The starting design is an 89-residue helical minibinder that lays its second and third helices against the strands and loops of its target, a head-tail adaptor protein from Alphaproteobacteria.

Target sequence: MARKPKSGAMRERLNFQIRTFVDDSYGNEVSGPFATVFTEPAQLVARAGGEAVQASRLSSVQPYTVWVRSNERTRSVTPAWRIVDARSPREFNIRTASNPDGRNGWIEFLVDDGVAT

Starting binder: SIRQIIRRLRELFREFERLLRGGRDPRALKRFFRRFREALFELERAMRELRRARRMPREEKRRLIREGARVNKRAIEVLRELFEVIENQ

Co-folded model of the target and the binder:
């Protein structure tokens, strides 16, 4: 069950990115780097707990929850997008996007920090 | 097919320009955005499928990748501009 962010908890700045494509001279790769489409203030919360910690160890994945205000930009984000911290090299793959209450000032993204061990 | 998706995106680029010139009606922009997003998603899928295409002549594959990449780049620029327009409403 989602919990709305507290005032002041929106301290992160996150870049929301979509994958580009590039011409490889030999046609072996069509995927390019991700490009930032917009930046949004966000709350980033590590999900701690026995189950989340155990899954993290087995897959080398750190589960996080991302909260942003709901607007046309953030409602457009899908699991095909990627999130990158604006201040660090932290990258997050998006698992799900949901709007946990019907009044909908907020969107919750369940994301993974895909750091390999 | 990827050629059809590219053609559709080029038509959408022209439609976007007309919407910007024509007063930027919020309902028209929202309808455009939904169609545009779907076409962009289809392009992404088609480009990934093209990467896996083993039986296509190499020169044809290269041409399609180059053309798709150009359209993808333009589409991302349109998406950014569209979000700026919508946000200012």
């Amino acid at each position: 069950m989602a919990r709305k962010p507290k005032s002041g908890a929106m301290r992160e700045r996150l870049n929301f990115q979509i994958r580009t494509f590039v011409d490889d001279s030999y046609g072996n790769e069509v995927s390019g780097p991700f490009a930032t489409v917009f930046t949004e203030p966000a709350q980033l919360v590590a999900r701690a707990g026995g189950e989340a910690v155990q899954a993290s160890r087995l897959s080398s994945v750190q589960p996080y929850t991302v909260w942003v205000r709901s607007n046309e930009r953030t409602r457009s984000v899908t699991p095909a997008w990627r999130i990158v911290d604006a201040r660090s090299p932290r990258e997050f793959n998006i698992r799900t996007a949901s709007n946990p209450d019907g009044r909908n000032g907020w969107i919750e993204f369940l994301v993974d920090d895909g750091v390999a061990t | 097919s990827i050629r059809q998706i590219i053609r559709r995106l080029r038509e959408l680029f022209r439609e976007f320009e007309r919407l910007l010139r024509g007063g930027r009606d919020p309902r028209a922009l929202k309808r455009f955005f939904r169609r545009f997003r779907e076409a962009l998603f289809e392009l992404e899928r088609a480009m990934r499928e093209l990467r896996r295409a083993r039986r296509m002549p190499r020169e044809e594959k290269r041409r399609l990748i180059r053309e798709g990449a150009r359209v993808n780049k333009r589409a991302i620029e349109v998406l950014r501009e569209l979000f700026e327009v919508i946000e200012n409403q």

Helix 3 supplies most of the contacts, running from the target loop around Asp23, across the strands bearing Ile18, Phe21 and Val37, to Arg73 in a target helix. Helix 2 lies alongside and meets the target around Phe21 and Val30. All structures and binding effects described here are computed, not measured.

## F83R

Binder Phe83, on helix 3, rests against the target's Val37, Phe38 and Arg73. With arginine in its place, the variant ranks far below the starting design. It has no reliably predicted binding position, plausibly because a positive charge suits neither the two hydrophobic neighbors nor Arg73.

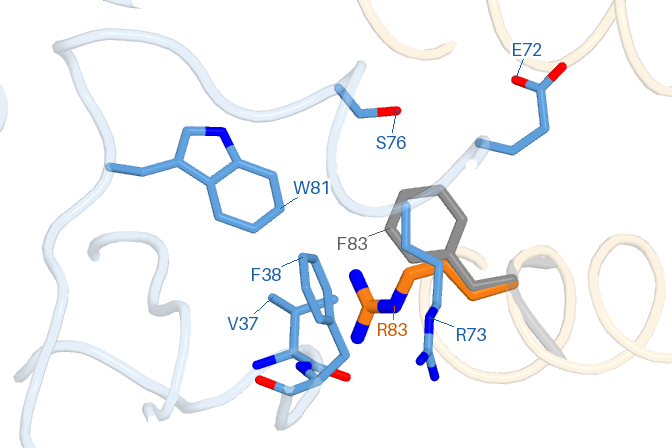
F83R laid onto the earlier design's pose, with the old side chain gray, the new one orange and target residues, including Val37, Phe38 and Arg73, blue. These views use one predicted model apiece and draw its polar contacts as dashes; the text follows the consensus of the predictions, so the two can differ.

## I76F

This mutation puts phenylalanine in place of binder Ile76, which sits against the target's Ile18 and Thr20. The modelled interaction gets much weaker, and the binder's placement becomes uncertain. The ring may be too bulky for the space between helix and strand.

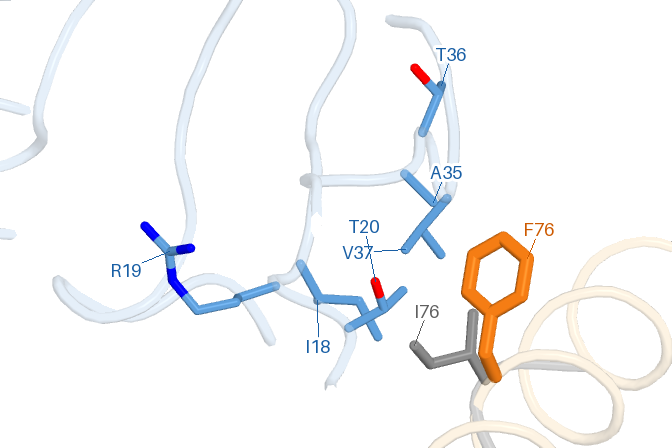
I76F beside target Ile18, Thr20 and Ala35.

## R62L

Arg62 on binder helix 3 hydrogen-bonds to the backbone of target Ser25. Changing it to leucine leaves the ranking about the same, so arginine stays. Leucine gives up the bond and leans on target Gly27, which suggests the bond is dispensable or the new contact offsets its loss.

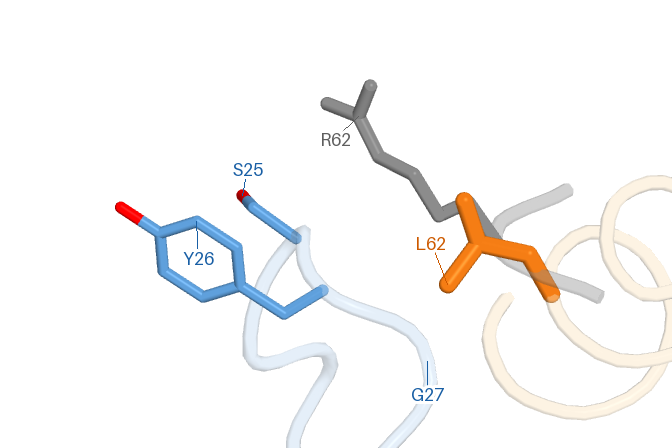
R62L with target Ser25, Tyr26 and Gly27.

## L79Y

Binder Leu79, nestled against the target's Val37 and Trp81, becomes tyrosine. The variant ranks lower, and no dependable arrangement of the complex emerges. A larger side chain with a polar tip probably fits this hydrophobic patch poorly.

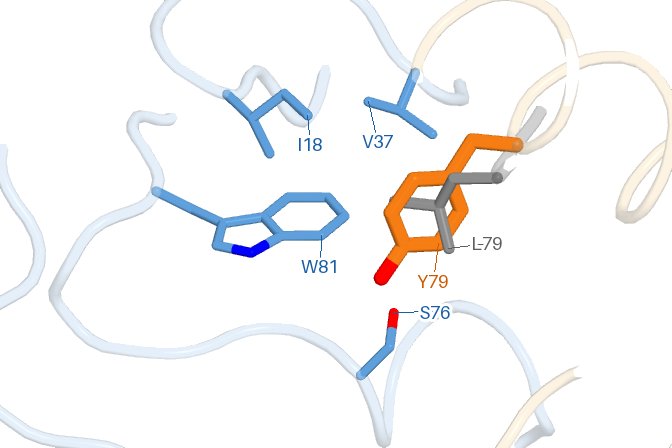
L79Y among target Ile18, Val37, Ser76 and Trp81.

## R66Y

Tyrosine replaces binder Arg66, which lies against target Asp23 and forms a salt bridge with it. The modelled interaction hardly changes, and the mutation is not kept. Tyrosine only grazes Asp23, so the charge pair seems to contribute little.

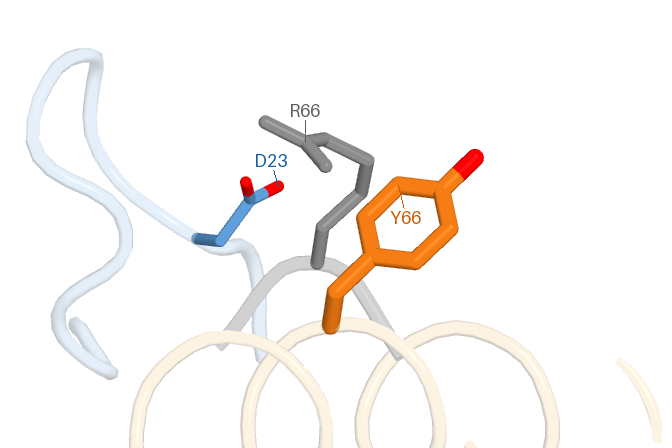
R66Y next to target Asp23.

## F83Q

Glutamine now stands in for binder Phe83, the ring that meets target Val37, Phe38 and Arg73. This variant ranks far lower and cannot be placed on the target with confidence. Since a neutral polar residue fares badly just as arginine does, the likely common cause is the loss of hydrophobic packing.

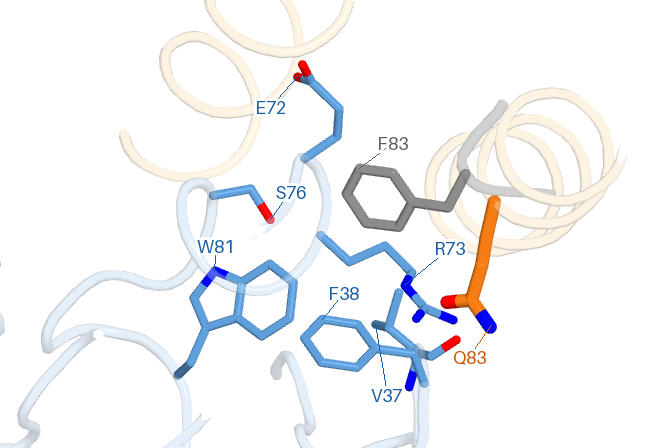
F83Q with target residues including Val37, Phe38 and Arg73.

## I76H

Binder Ile76, in contact with target Ile18 and Thr20, is changed to histidine. The result is a much weaker modelled interaction, with no trustworthy bound structure. Histidine and phenylalanine differ in polarity but are both flat rings, so the site may need isoleucine's branched aliphatic shape.

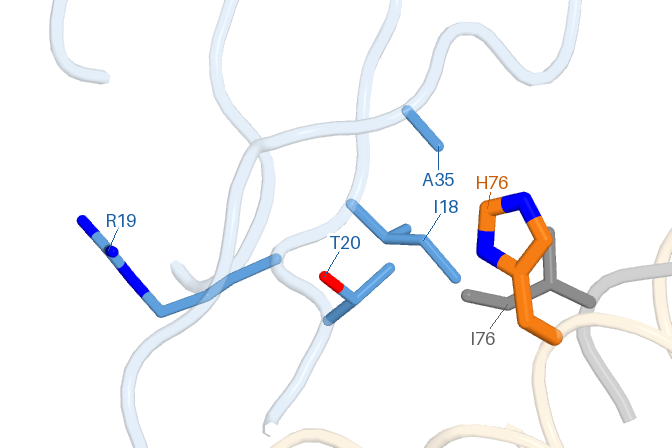
I76H near target Ile18, Arg19, Thr20 and Ala35.

## R37L

On binder helix 2, Arg37 just brushes the target's Arg75 and Ser76. Swapping it for leucine strengthens the modelled interaction, and this variant becomes the current lead. Leucine makes only glancing contact with Ser76, so new packing hardly explains the gain. Removing a positive charge near target Arg75 may be what helps.

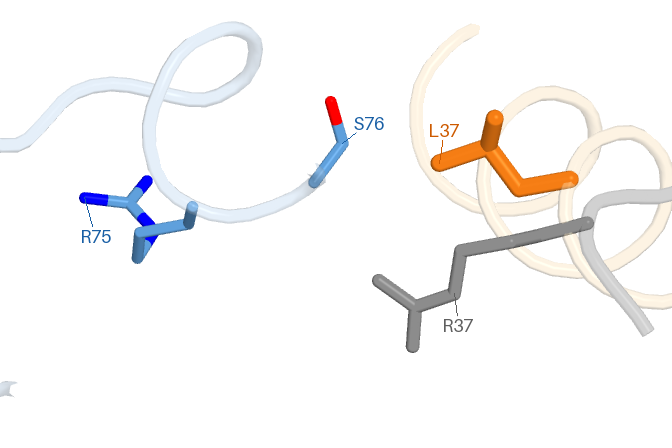
R37L beside target Arg75 and Ser76.

## L40F

Binder Leu40, on helix 2 and barely within reach of target Ile18, becomes phenylalanine. The variant ranks about level with the current lead and is set aside. The ring does settle against Ile18, a reminder that added contact need not improve a prediction.

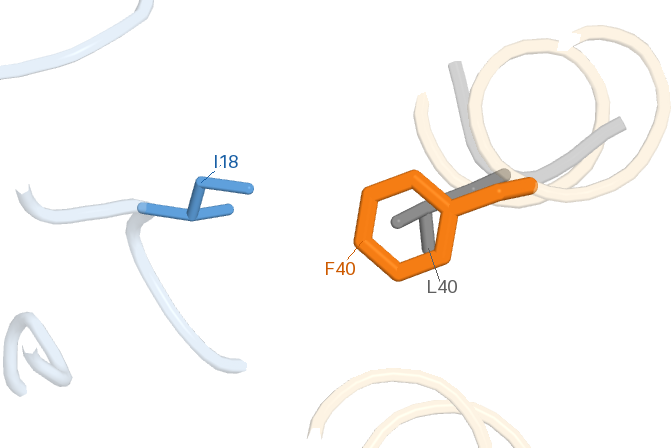
L40F next to target Ile18.

## R66A

Alanine trims back binder Arg66, the salt-bridge partner of target Asp23. The ranking holds steady, and the current lead keeps its arginine. Alanine scarcely reaches Asp23, agreeing with the tyrosine result that this bridge appears optional. Surface charge pairs often add little because water competes for both partners.

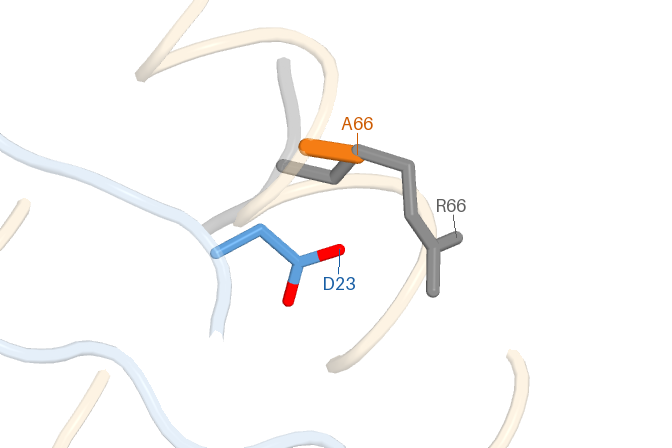
R66A with target Asp23.

## E44Q

Glu44 on binder helix 2 lies against target Phe21, and glutamine offers nearly the same shape without the charge. This variant ranks higher and takes over as the current lead, carrying R37L with it.

Gln44 keeps the Phe21 contact and adds a hydrogen bond to the backbone of target Arg19. Its amide can donate such a bond where a charged glutamate cannot, a likely source of the gain. Helix 3 adjusts too: binder Asn72 moves its hydrogen bond from the backbone of Phe21 to that of Arg19, while binder Ala69 and Ile76 lose touch with target Val22 and Thr20, respectively.

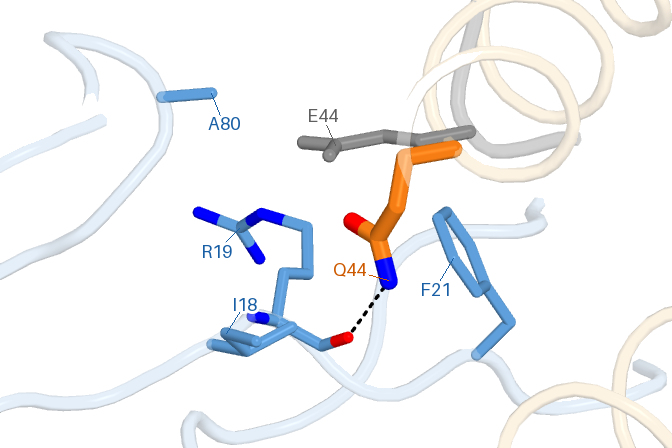
E44Q among target Ile18, Arg19, Phe21 and Ala80.

## R51I

In the current lead, Arg51 on helix 2 only skims the target's Asn28 and Glu29. Isoleucine here leaves the modelled interaction about as strong as before and is not adopted. It fits against target Phe21, Glu29 and Val30, but that closer packing brings no evident benefit.

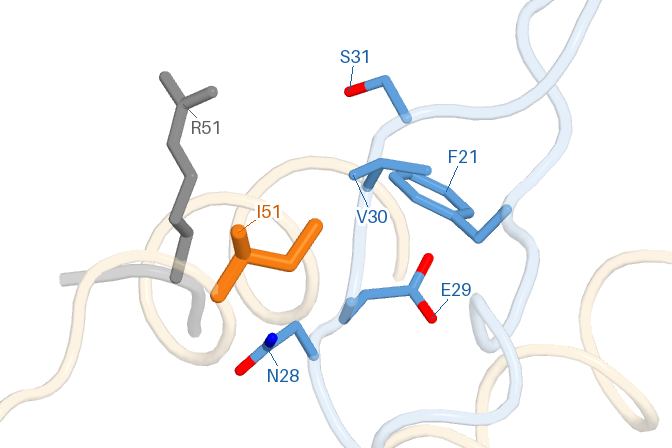
R51I with target Phe21 and the loop from Asn28 to Ser31.

## G23P

Binder Gly23 sits in a loop and has no lasting contact with the target. With proline there, the variant ranks about the same, so glycine remains. Proline does not engage the target either, and stiffening this loop seems to matter little.

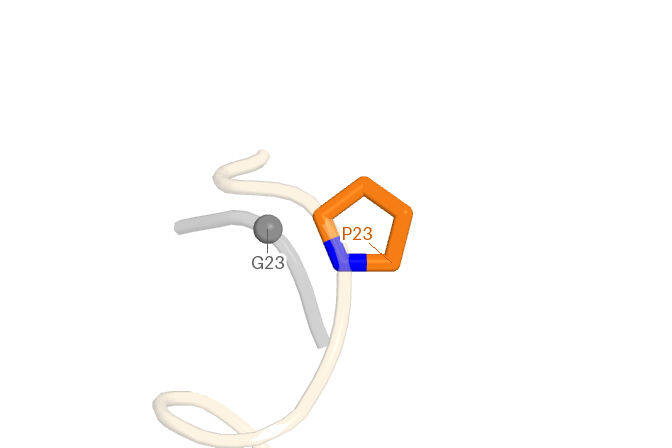
G23P, with no target residue close enough to be drawn.

## F33L

Leucine replaces Phe33 on binder helix 2, which lightly touches the target's Glu72 and Ser76. The modelled interaction gets stronger, and F33L joins R37L and E44Q in the current lead.

Leucine touches the same two residues just as lightly, and the differences appear elsewhere. Binder Lys30 now meets target Glu72, and binder Phe41 meets target Ile18, although binder Arg34 comes near the like charge of target Arg75. The smaller side chain may let helix 2 settle more snugly.

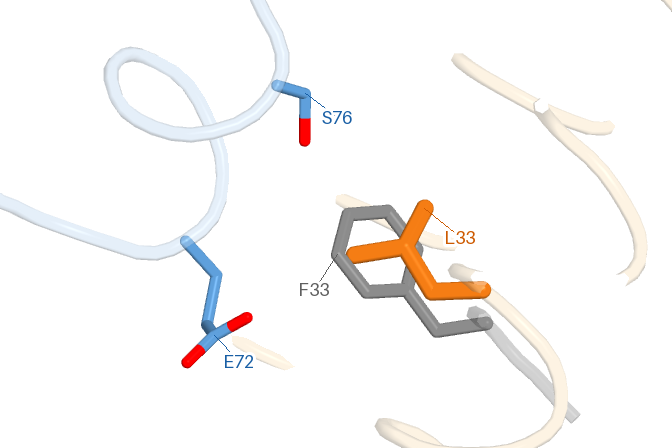
F33L beside target Glu72 and Ser76.

## N72W

Binder Asn72 hydrogen-bonds to the backbone of target Arg19 and rests on target Phe21. A variant with tryptophan here ranks lower than the current lead. Tryptophan keeps both contacts and adds target Ile18 and Thr20, but binder Phe41 loses target Ile18 and Ala80, and binder Arg34 moves away from target Arg75. The large ring may gain its contacts by pushing helix 2 aside.

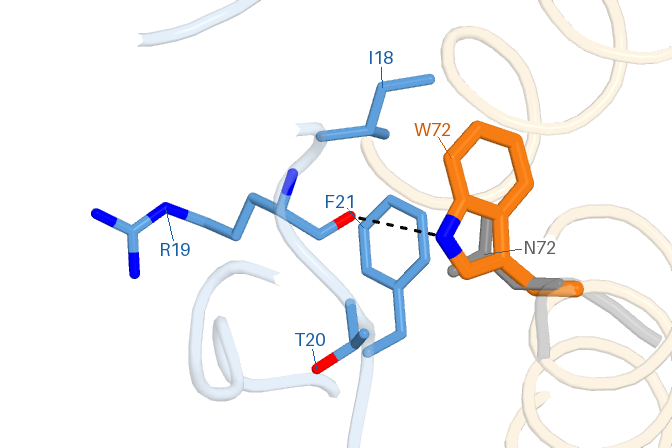
N72W along target Ile18, Arg19, Thr20 and Phe21.

## L79G

Glycine removes the side chain of binder Leu79, which contacts target Val37 and Trp81. The modelled interaction weakens sharply. Only a faint contact with Val37 remains, and binder Arg62 loses its bond to target Ser25. Binder Lys30 gains a salt bridge to target Glu72 and binder Arg34 leaves target Arg75, but these shifts do not compensate. Glycine probably leaves a cavity and may loosen the helix. Taken with tyrosine, this points to a site sized for a medium hydrophobic residue.

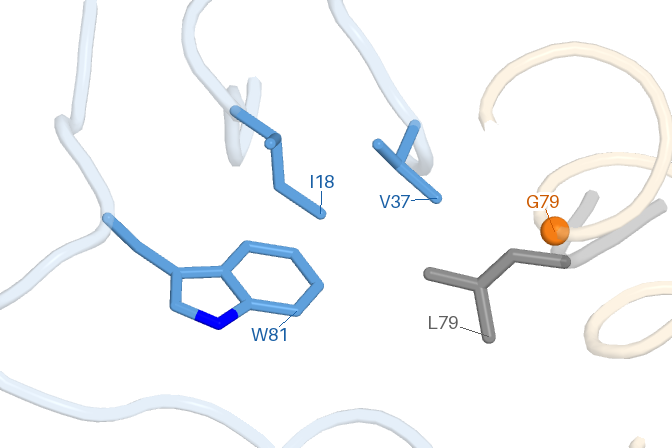
L79G with target Ile18, Val37 and Trp81.

## R51F

Binder Arg51, which now rests on target Val30, is changed to phenylalanine. The ranking is essentially unchanged, and the current lead stands. The ring lies against target Phe21, Asn28 and Glu29. As with isoleucine, different contacts give a similar result, suggesting a tolerant position.

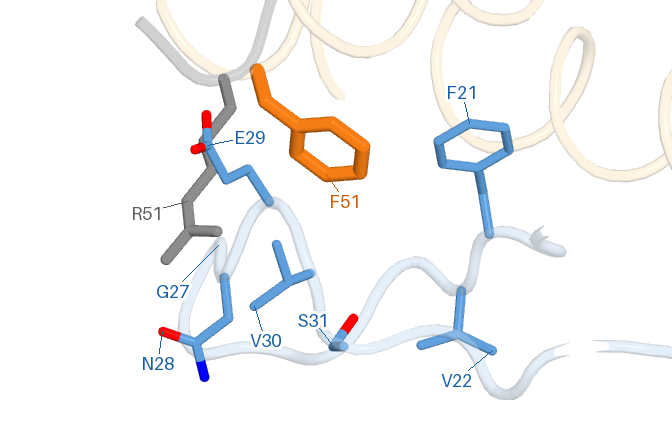
R51F near target residues including Phe21, Asn28, Glu29 and Val30.

## What the predictions favor

The best design overall carries F33L, R37L and E44Q, all on helix 2. It ranks far higher than the start, and its interface is predicted with confidence.

Final binder: SIRQIIRRLRELFREFERLLRGGRDPRALKRFLRRFLEALFELQRAMRELRRARRMPREEKRRLIREGARVNKRAIEVLRELFEVIENQ

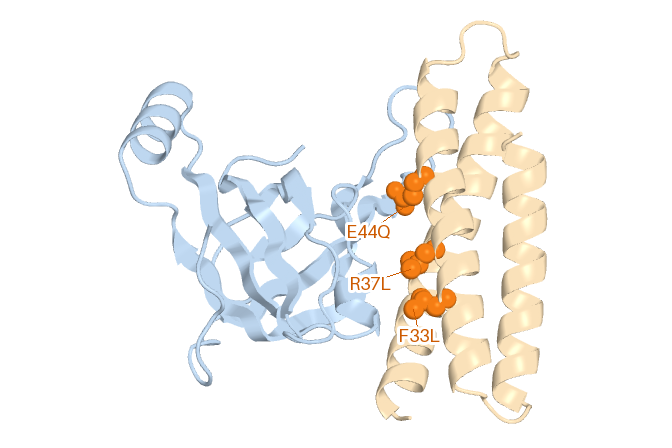
The whole final complex, with the target pale blue, the binder pale orange and the side chains that differ from the start as orange spheres.

The predictions favor a closely fitted hydrophobic stripe on binder helix 3: Ile76 against target Ile18 and Ala35, Leu79 against target Val37 and Trp81, and Phe83 against target Val37, Phe38, Arg73 and Ser76. Medium aliphatic side chains suit the first two positions, and an aromatic ring suits the third. Beside this stripe, the preferred design has neutral amides at binder positions 44 and 72, both bonding to the backbone of target Arg19, and leucines at 33 and 37 facing the target helix around Ser76.

Binder positions 23, 40, 51, 62 and 66 accept the substitutions tried with little predicted effect. The choices to avoid in the binder are rings at 76, tyrosine or glycine at 79, polar or charged residues at 83 and tryptophan at 72, along with the original charges at 37 and 44 and the bulky ring at 33.